User: The target is acylphosphatase from Lactobacillales: MKNYKIIVFGTVQGVGFRYTTKAIADNMGIKGIVRNQSDGTVYIEAQGNSLLLSQFISSIKAPKNPFAKVTKIDVSEIPVKTYNDFSVTY

The starting design is an 88-residue minibinder: GRAAKRRVRRIAFKFYGKIEAMKDEKEAQEIFLNFLYVVFDNAPAMFPDDPEGKEKTFGLAEEFVAKVKTMTKEEILKGLEQLLALIQ

Co-folded model of the target and the binder:
Amino acid sequence: MKNYKIIVFGTVQGVGFRYTTKAIADNMGIKGIVRNQSDGTVYIEAQGNSLLLSQFISSIKAPKNPFAKVTKIDVSEIPVKTYNDFSVTY
Amino acid sequence: GRAAKRRVRRIAFKFYGKIEAMKDEKEAQEIFLNFLYVVFDNAPAMFPDDPEGKEKTFGLAEEFVAKVKTMTKEEILKGLEQLLALIQ
């Protein structure tokens, strides 16, 4: 069980990326949050086993959403938290 | 506001043309689902002073998410038209 802080750069706000991310997480059983940040990036906390988290990161890097484009991802480990689901927050 | 509505309408017109040309209903469903995600991402910005318009638009988009996997191409195009009418 690991928890990652993920910062996503690119054309990622206003293009459905947060909801695409939630759909990927829900399908994989990953818990956490996703929200927009004022600097134009998307902030994610994603908690799961290491293999699922690696697959999750790969999936959000190449979203099926044709209007989203990820140009950079920063990943760092954070302490495990309690999440009930994967939610879009504000 | 008006800028967010204009942006979503531009995206909707691009999707409408793509879906109209598609023969694969599964592909049309996937494209429509991506448009519904754009609506969710932008609904607060489209309706900053209009909670009724926001609620109507969110509710219709949620209804479409629930049934998108069973929608035909014709139903999807009509769904796009219904959403466009709400964001004028």

How does it sit on the target?

Expert: All structures and binding changes here are computed, not measured. The binder's second helix lays Tyr37, Val38, Phe40, Asp41 and Asn42 against the target's Gly14 to Gly16 loop and the following helix, which carries Arg18 and Tyr19. Binder Ile11, Lys14 and Phe15 from the first helix, along with Asn34, meet another target loop at Asn65 to Phe67.

User: Is the candidate with Arg7 to His and Pro44 to Glu predicted to be the better binder?

Expert: Yes, predicted better, and it becomes the current lead. In the first helix, Arg7 has no steady contact, whereas His7 hydrogen-bonds to the backbone of target Gly14. Position 44 makes no lasting contact either way. The new bond may help, but neither replacement is tested alone.

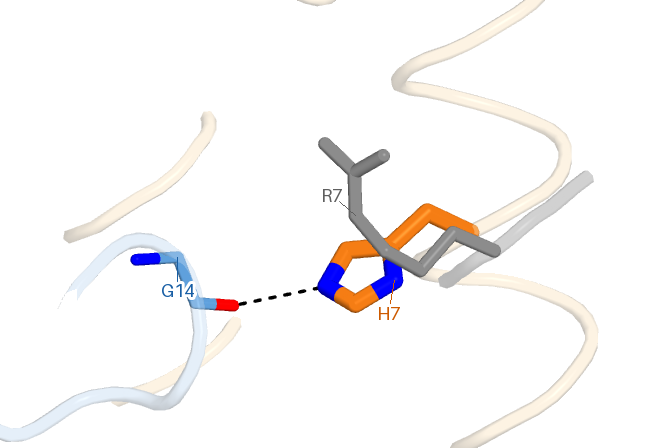
Arg7 to His near target Gly14, with the old side chain gray, the new one orange and target residues blue. Here and below, any dashes link polar atoms that lie close in one sampled model; the text counts only contacts that most of the models share.

User: Statement: Phe40 to Met would impair recognition of the target. True?

Expert: Not true; predicted recognition improves greatly, making this the current lead. Both side chains rest against target Tyr19, but with methionine, Phe58 from the binder's third helix reaches that ring too. The slimmer, flexible chain probably makes room for it.

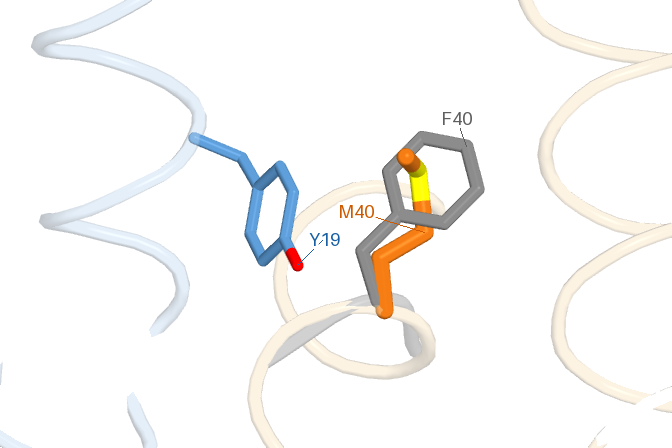
Phe40 to Met beside target Tyr19.

User: So if I introduce Lys18 to Met and Ile31 to Leu, does binding go down?

Expert: No, predicted binding goes up, and both are kept. Lys18, in the first helix, only grazes target Pro66, while Met18 lies against target Phe67, a plausible hydrophobic match. Neither residue at 31 has a steady contact, and binder Tyr37 gains target Ala23. The credit cannot be divided.

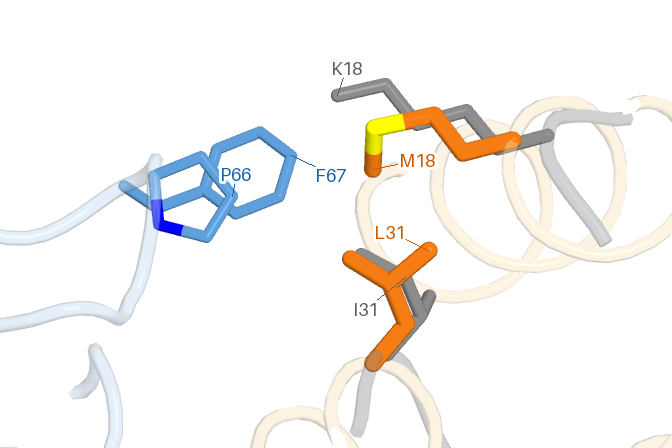
Lys18 to Met and Ile31 to Leu, with target Pro66 and Phe67.

User: Explain how Val38 to Glu changes binding.

Expert: It sharply erodes predicted binding. Glutamate keeps valine's contact with target Val15 and adds a hydrogen bond to target Asn65, but binder Phe15, Tyr37 and Asp41 each lose a contact. Burying a charge beside a hydrophobic residue probably costs more than the bond repays.

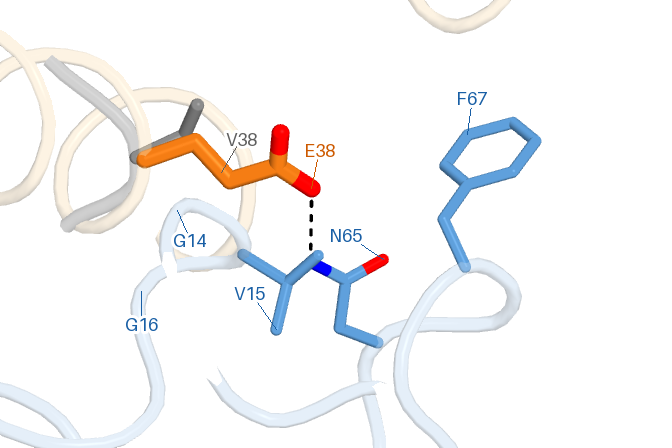
Val38 to Glu among target Val15, Asn65 and Phe67.

User: Is the candidate with Glu30 to Gln and Asn42 to Leu predicted to bind better?

Expert: No, predicted far worse. Gln30 gives up a salt bridge with target Lys64. Leu42 still touches target Gly14, but its side chain cannot hydrogen-bond to that backbone as asparagine does, and binder His7 loses its bond there too. This pair alone cannot show which replacement matters more.

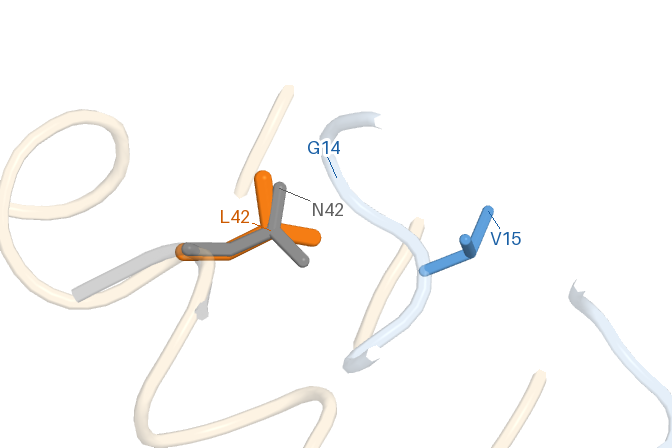
Asn42 to Leu beside target Gly14 and Val15.

User: Statement: Met40 to Arg would impair recognition. True?

Expert: True, predicted recognition is badly impaired. Arginine still lies against target Tyr19, but binder Tyr37 loses target Ala23, and binder Asp41 loses its bond to the backbone of target Phe17. A positive charge may be unwelcome so near target Arg18.

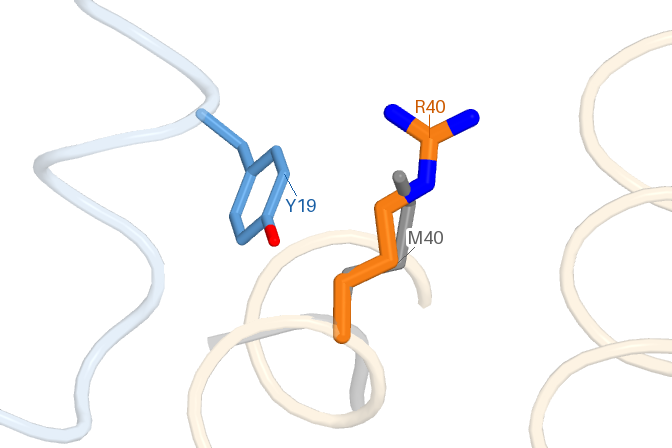
Met40 to Arg beside target Tyr19.

User: So if I introduce Met40 to Trp, does binding go down?

Expert: Yes, it drops steeply in the prediction. The contact with target Tyr19 survives, and only binder Met18's contact with target Phe67 disappears, which hardly explains the size of the drop. The large, rigid ring may simply fit poorly.

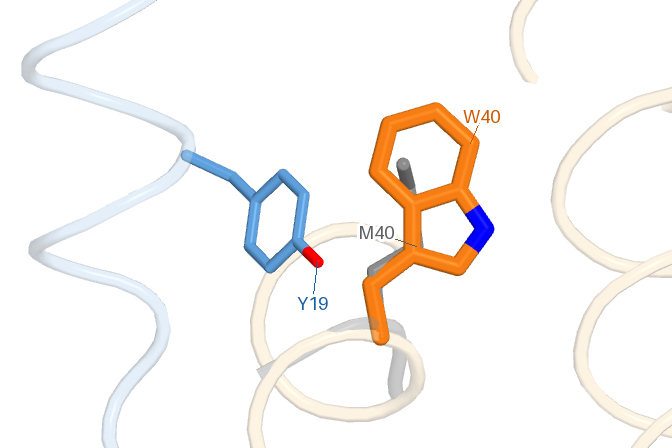
Met40 to Trp beside target Tyr19.

User: Explain briefly how Asp41 to Leu changes binding.

Expert: It severely erodes predicted binding, and the binder can no longer be placed reliably. Asp41 hydrogen-bonds to the target backbone from Gly14 through Phe17 and forms a salt bridge with target Arg18. That loop appears to cradle a negative charge, and leucine offers neither the charge nor side-chain hydrogen bonds.

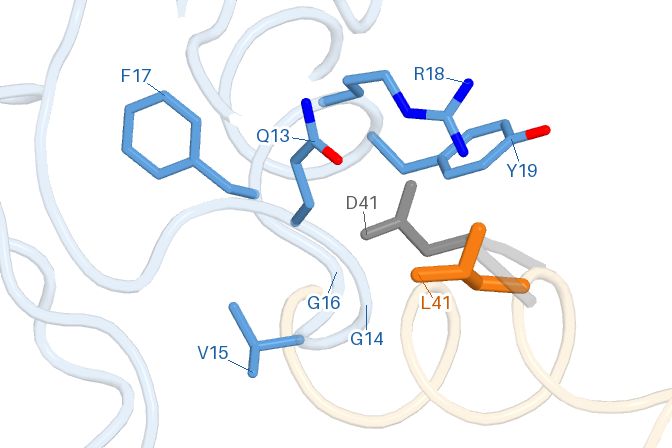
Asp41 to Leu, with target Gln13 through Tyr19.

User: Is the candidate with Val38 to Tyr and Phe58 to Met predicted to be the better binder?

Expert: No, predicted much worse. Tyr38 touches target Phe67 as well as Val15, but Met58 only skims target Tyr19, where phenylalanine sits closely. Binder His7 also loses its bond to target Gly14. Crowding at 38, looser packing at 58 or both could be responsible.

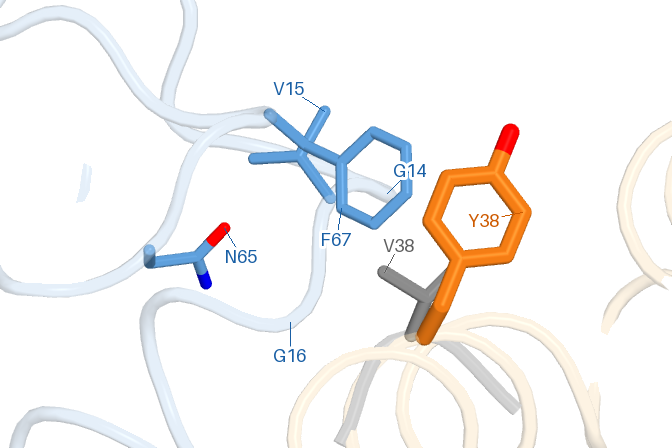
Val38 to Tyr among target Val15, Asn65 and Phe67.

User: Statement: Tyr37 to Gln would impair recognition. True?

Expert: True, modelled recognition suffers greatly, and no dependable binding arrangement emerges. Tyr37 spreads across target Gly16, Tyr19, Thr20 and Ala23. The smaller, polar glutamine probably cannot cover that surface as a broad ring does.

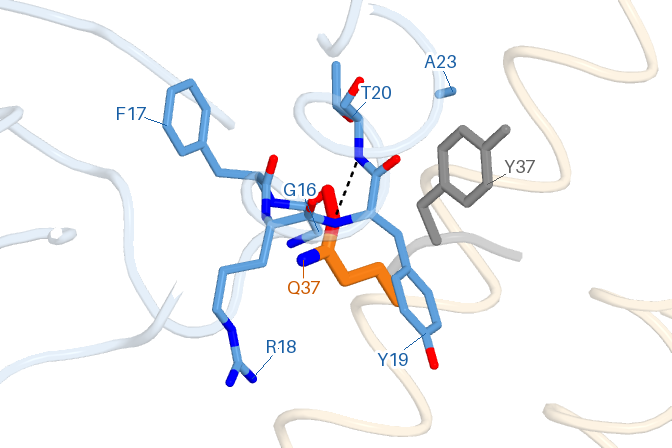
Tyr37 to Gln, with target Gly16, Tyr19, Thr20 and Ala23.

User: So if I introduce Ala28 to Ser, does binding go down?

Expert: No, it is predicted to hold steady. Neither side chain at this second-helix position makes lasting contact with the target, and the current lead keeps alanine.

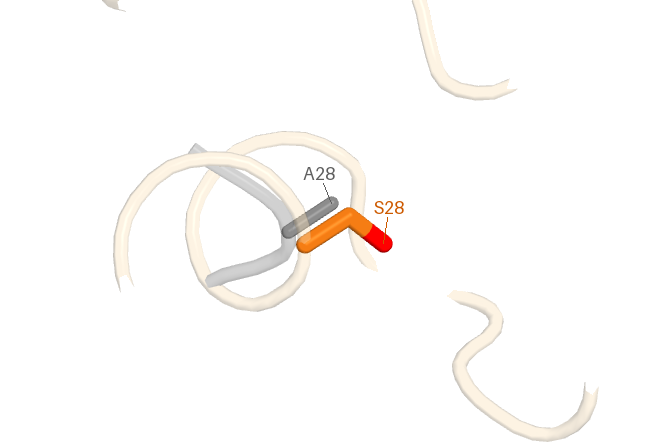
Ala28 to Ser, with no target residue close enough to draw.

User: Explain how Tyr37 to Glu together with Asp41 to Asn changes binding.

Expert: The pair erodes predicted binding heavily, leaving the binder's placement uncertain. Glutamate removes the ring that covers the target helix, while asparagine keeps aspartate's shape but lacks the charge that pairs with target Arg18. Either loss might be enough.

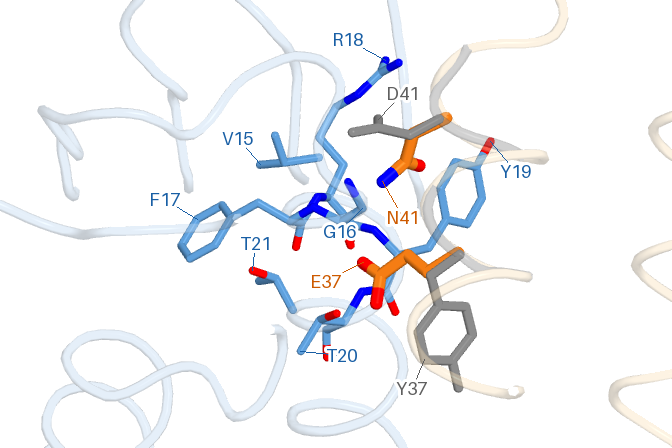
Tyr37 to Glu and Asp41 to Asn laid onto the earlier design's pose, with target Val15 through Thr21.

User: Is the candidate with Met40 to Tyr and Asn42 to Asp predicted to bind better?

Expert: No, predicted worse. Tyr40 keeps the contact with target Tyr19 while binder Phe58 loses it, echoing the arrangement with Phe40. Asp42 stays against target Gly14 but loses the backbone hydrogen bond. Both replacements may contribute.

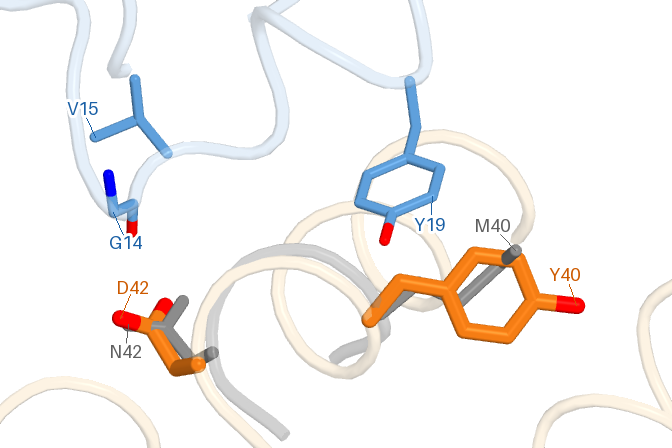
Met40 to Tyr and Asn42 to Asp, with target Gly14, Val15 and Tyr19.

User: Statement: Glu44 to Ile would impair recognition. True?

Expert: Not true; predicted recognition stays steady, and Glu44 remains. Isoleucine settles against target Tyr90, which glutamate only brushes, while binder Asp41 loses its bond to the backbone of target Phe17. These changes may cancel, or both may be minor.

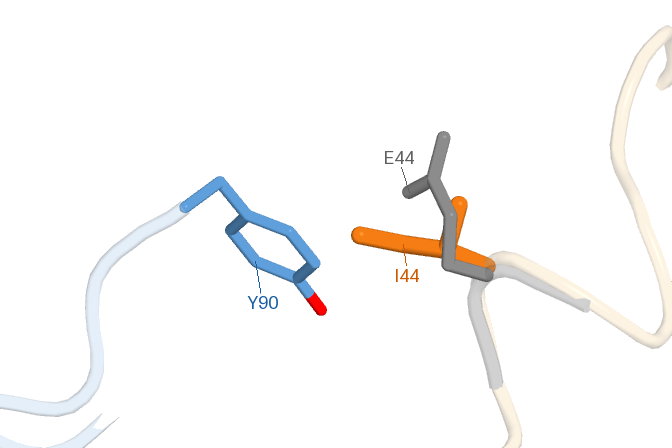
Glu44 to Ile beside target Tyr90.

User: So if I introduce Glu30 to Gln alone, does binding go down?

Expert: No, computed binding holds steady, and the current lead is unchanged. The salt bridge with target Lys64 fades to a glancing contact at little apparent cost. That points to Asn42 to Leu as the likely cause of the earlier pair's drop.

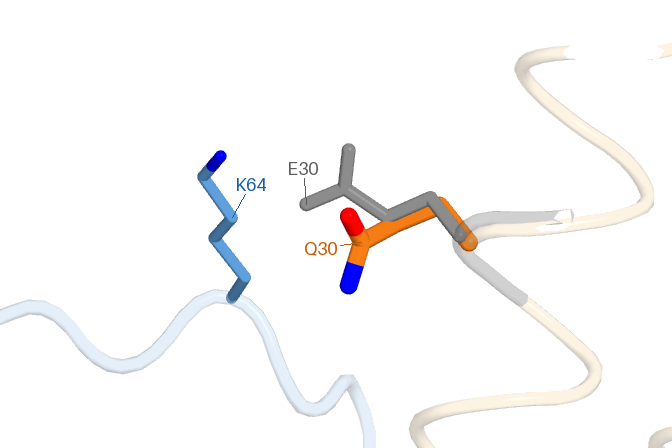
Glu30 to Gln beside target Lys64.

User: Explain how Phe15 to Met with Tyr37 to Ile changes binding.

Expert: It greatly erodes predicted binding, and no trustworthy complex results. The binder loses one ring against target Pro66 and Phe67, and another against the target helix. The other candidates lacking Tyr37 cast suspicion on that position, although this pair does not isolate it.

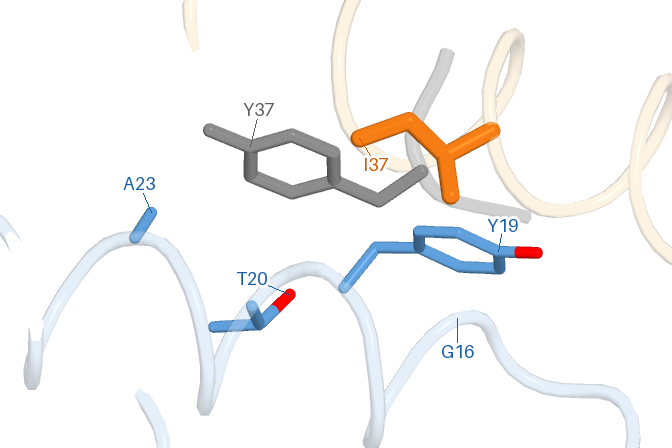
Tyr37 to Ile, with target Gly16, Tyr19, Thr20 and Ala23.

User: Is the Phe15 to Val candidate predicted to be the better binder?

Expert: Yes, predicted better, and it becomes the current lead. Valine keeps target Phe67 but releases Pro66. Binder Leu31 now reaches Phe67, and binder Asn34 meets Pro66 and hydrogen-bonds to the backbone of target Lys64. Binder Lys14 and Met18 lose Phe67, and Tyr37 loses target Ala23. The smaller side chain may let this target loop settle toward the second helix.

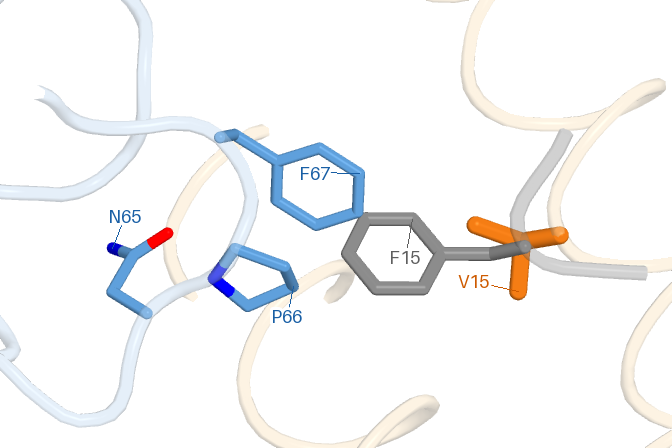
Phe15 to Val, with target Asn65, Pro66 and Phe67.

User: Statement: Val38 to Tyr alone would impair recognition. True?

Expert: True, predicted recognition is strongly impaired. Both side chains touch target Val15 and Phe67, but with tyrosine, binder His7 and Asp41 lose hydrogen bonds to target Gly14 and Arg18 respectively, and binder Leu31 loses Phe67. The ring probably wedges the surfaces apart.

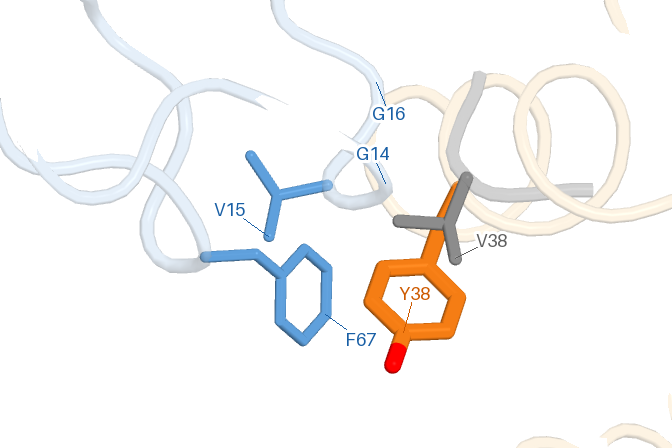
Val38 to Tyr among target Gly14, Val15, Gly16 and Phe67.

User: Which design comes out best overall?

Expert: The current lead, carrying Arg7 to His, Phe15 to Val, Lys18 to Met, Ile31 to Leu, Phe40 to Met and Pro44 to Glu. It is predicted to bind far better than the start, with a confidently modelled interface.

Its sequence is: GRAAKRHVRRIAFKVYGMIEAMKDEKEAQELFLNFLYVVMDNAEAMFPDDPEGKEKTFGLAEEFVAKVKTMTKEEILKGLEQLLALIQ

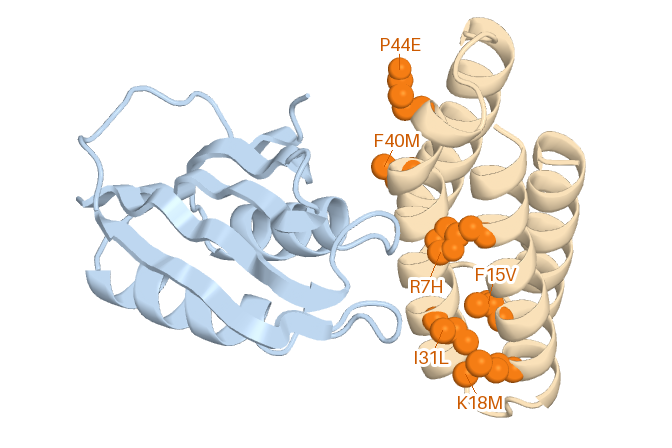
The whole final complex, with the target pale blue, the binder pale orange and side chains that differ from the start as orange spheres.

User: What does this target want from a binder?

Expert: The predictions favor an interface carried by the binder's second helix. Asp41 supplies a carboxylate to the target's Gly14 to Gly16 backbone and Arg18, and Tyr37 lays a broad ring across target Gly16, Tyr19 and Thr20. Binder Asn42 and His7 offer hydrogen bonds to target Gly14.

Around these, they favor hydrophobic side chains of modest size: valine at 38 against target Val15, flexible methionine at 40 sharing target Tyr19 with binder Phe58, and valine at 15 joining binder Ile11 and Leu31 around target Phe67.

They disfavor replacing Tyr37 or Asp41, putting charge or a bulky ring at 38 or 40, and probably losing the hydrogen bond at 42. Binder positions 28, 30 and 44 tolerate the replacements tried. An added contact is a poor guide on its own, since it can come at the expense of its neighbors.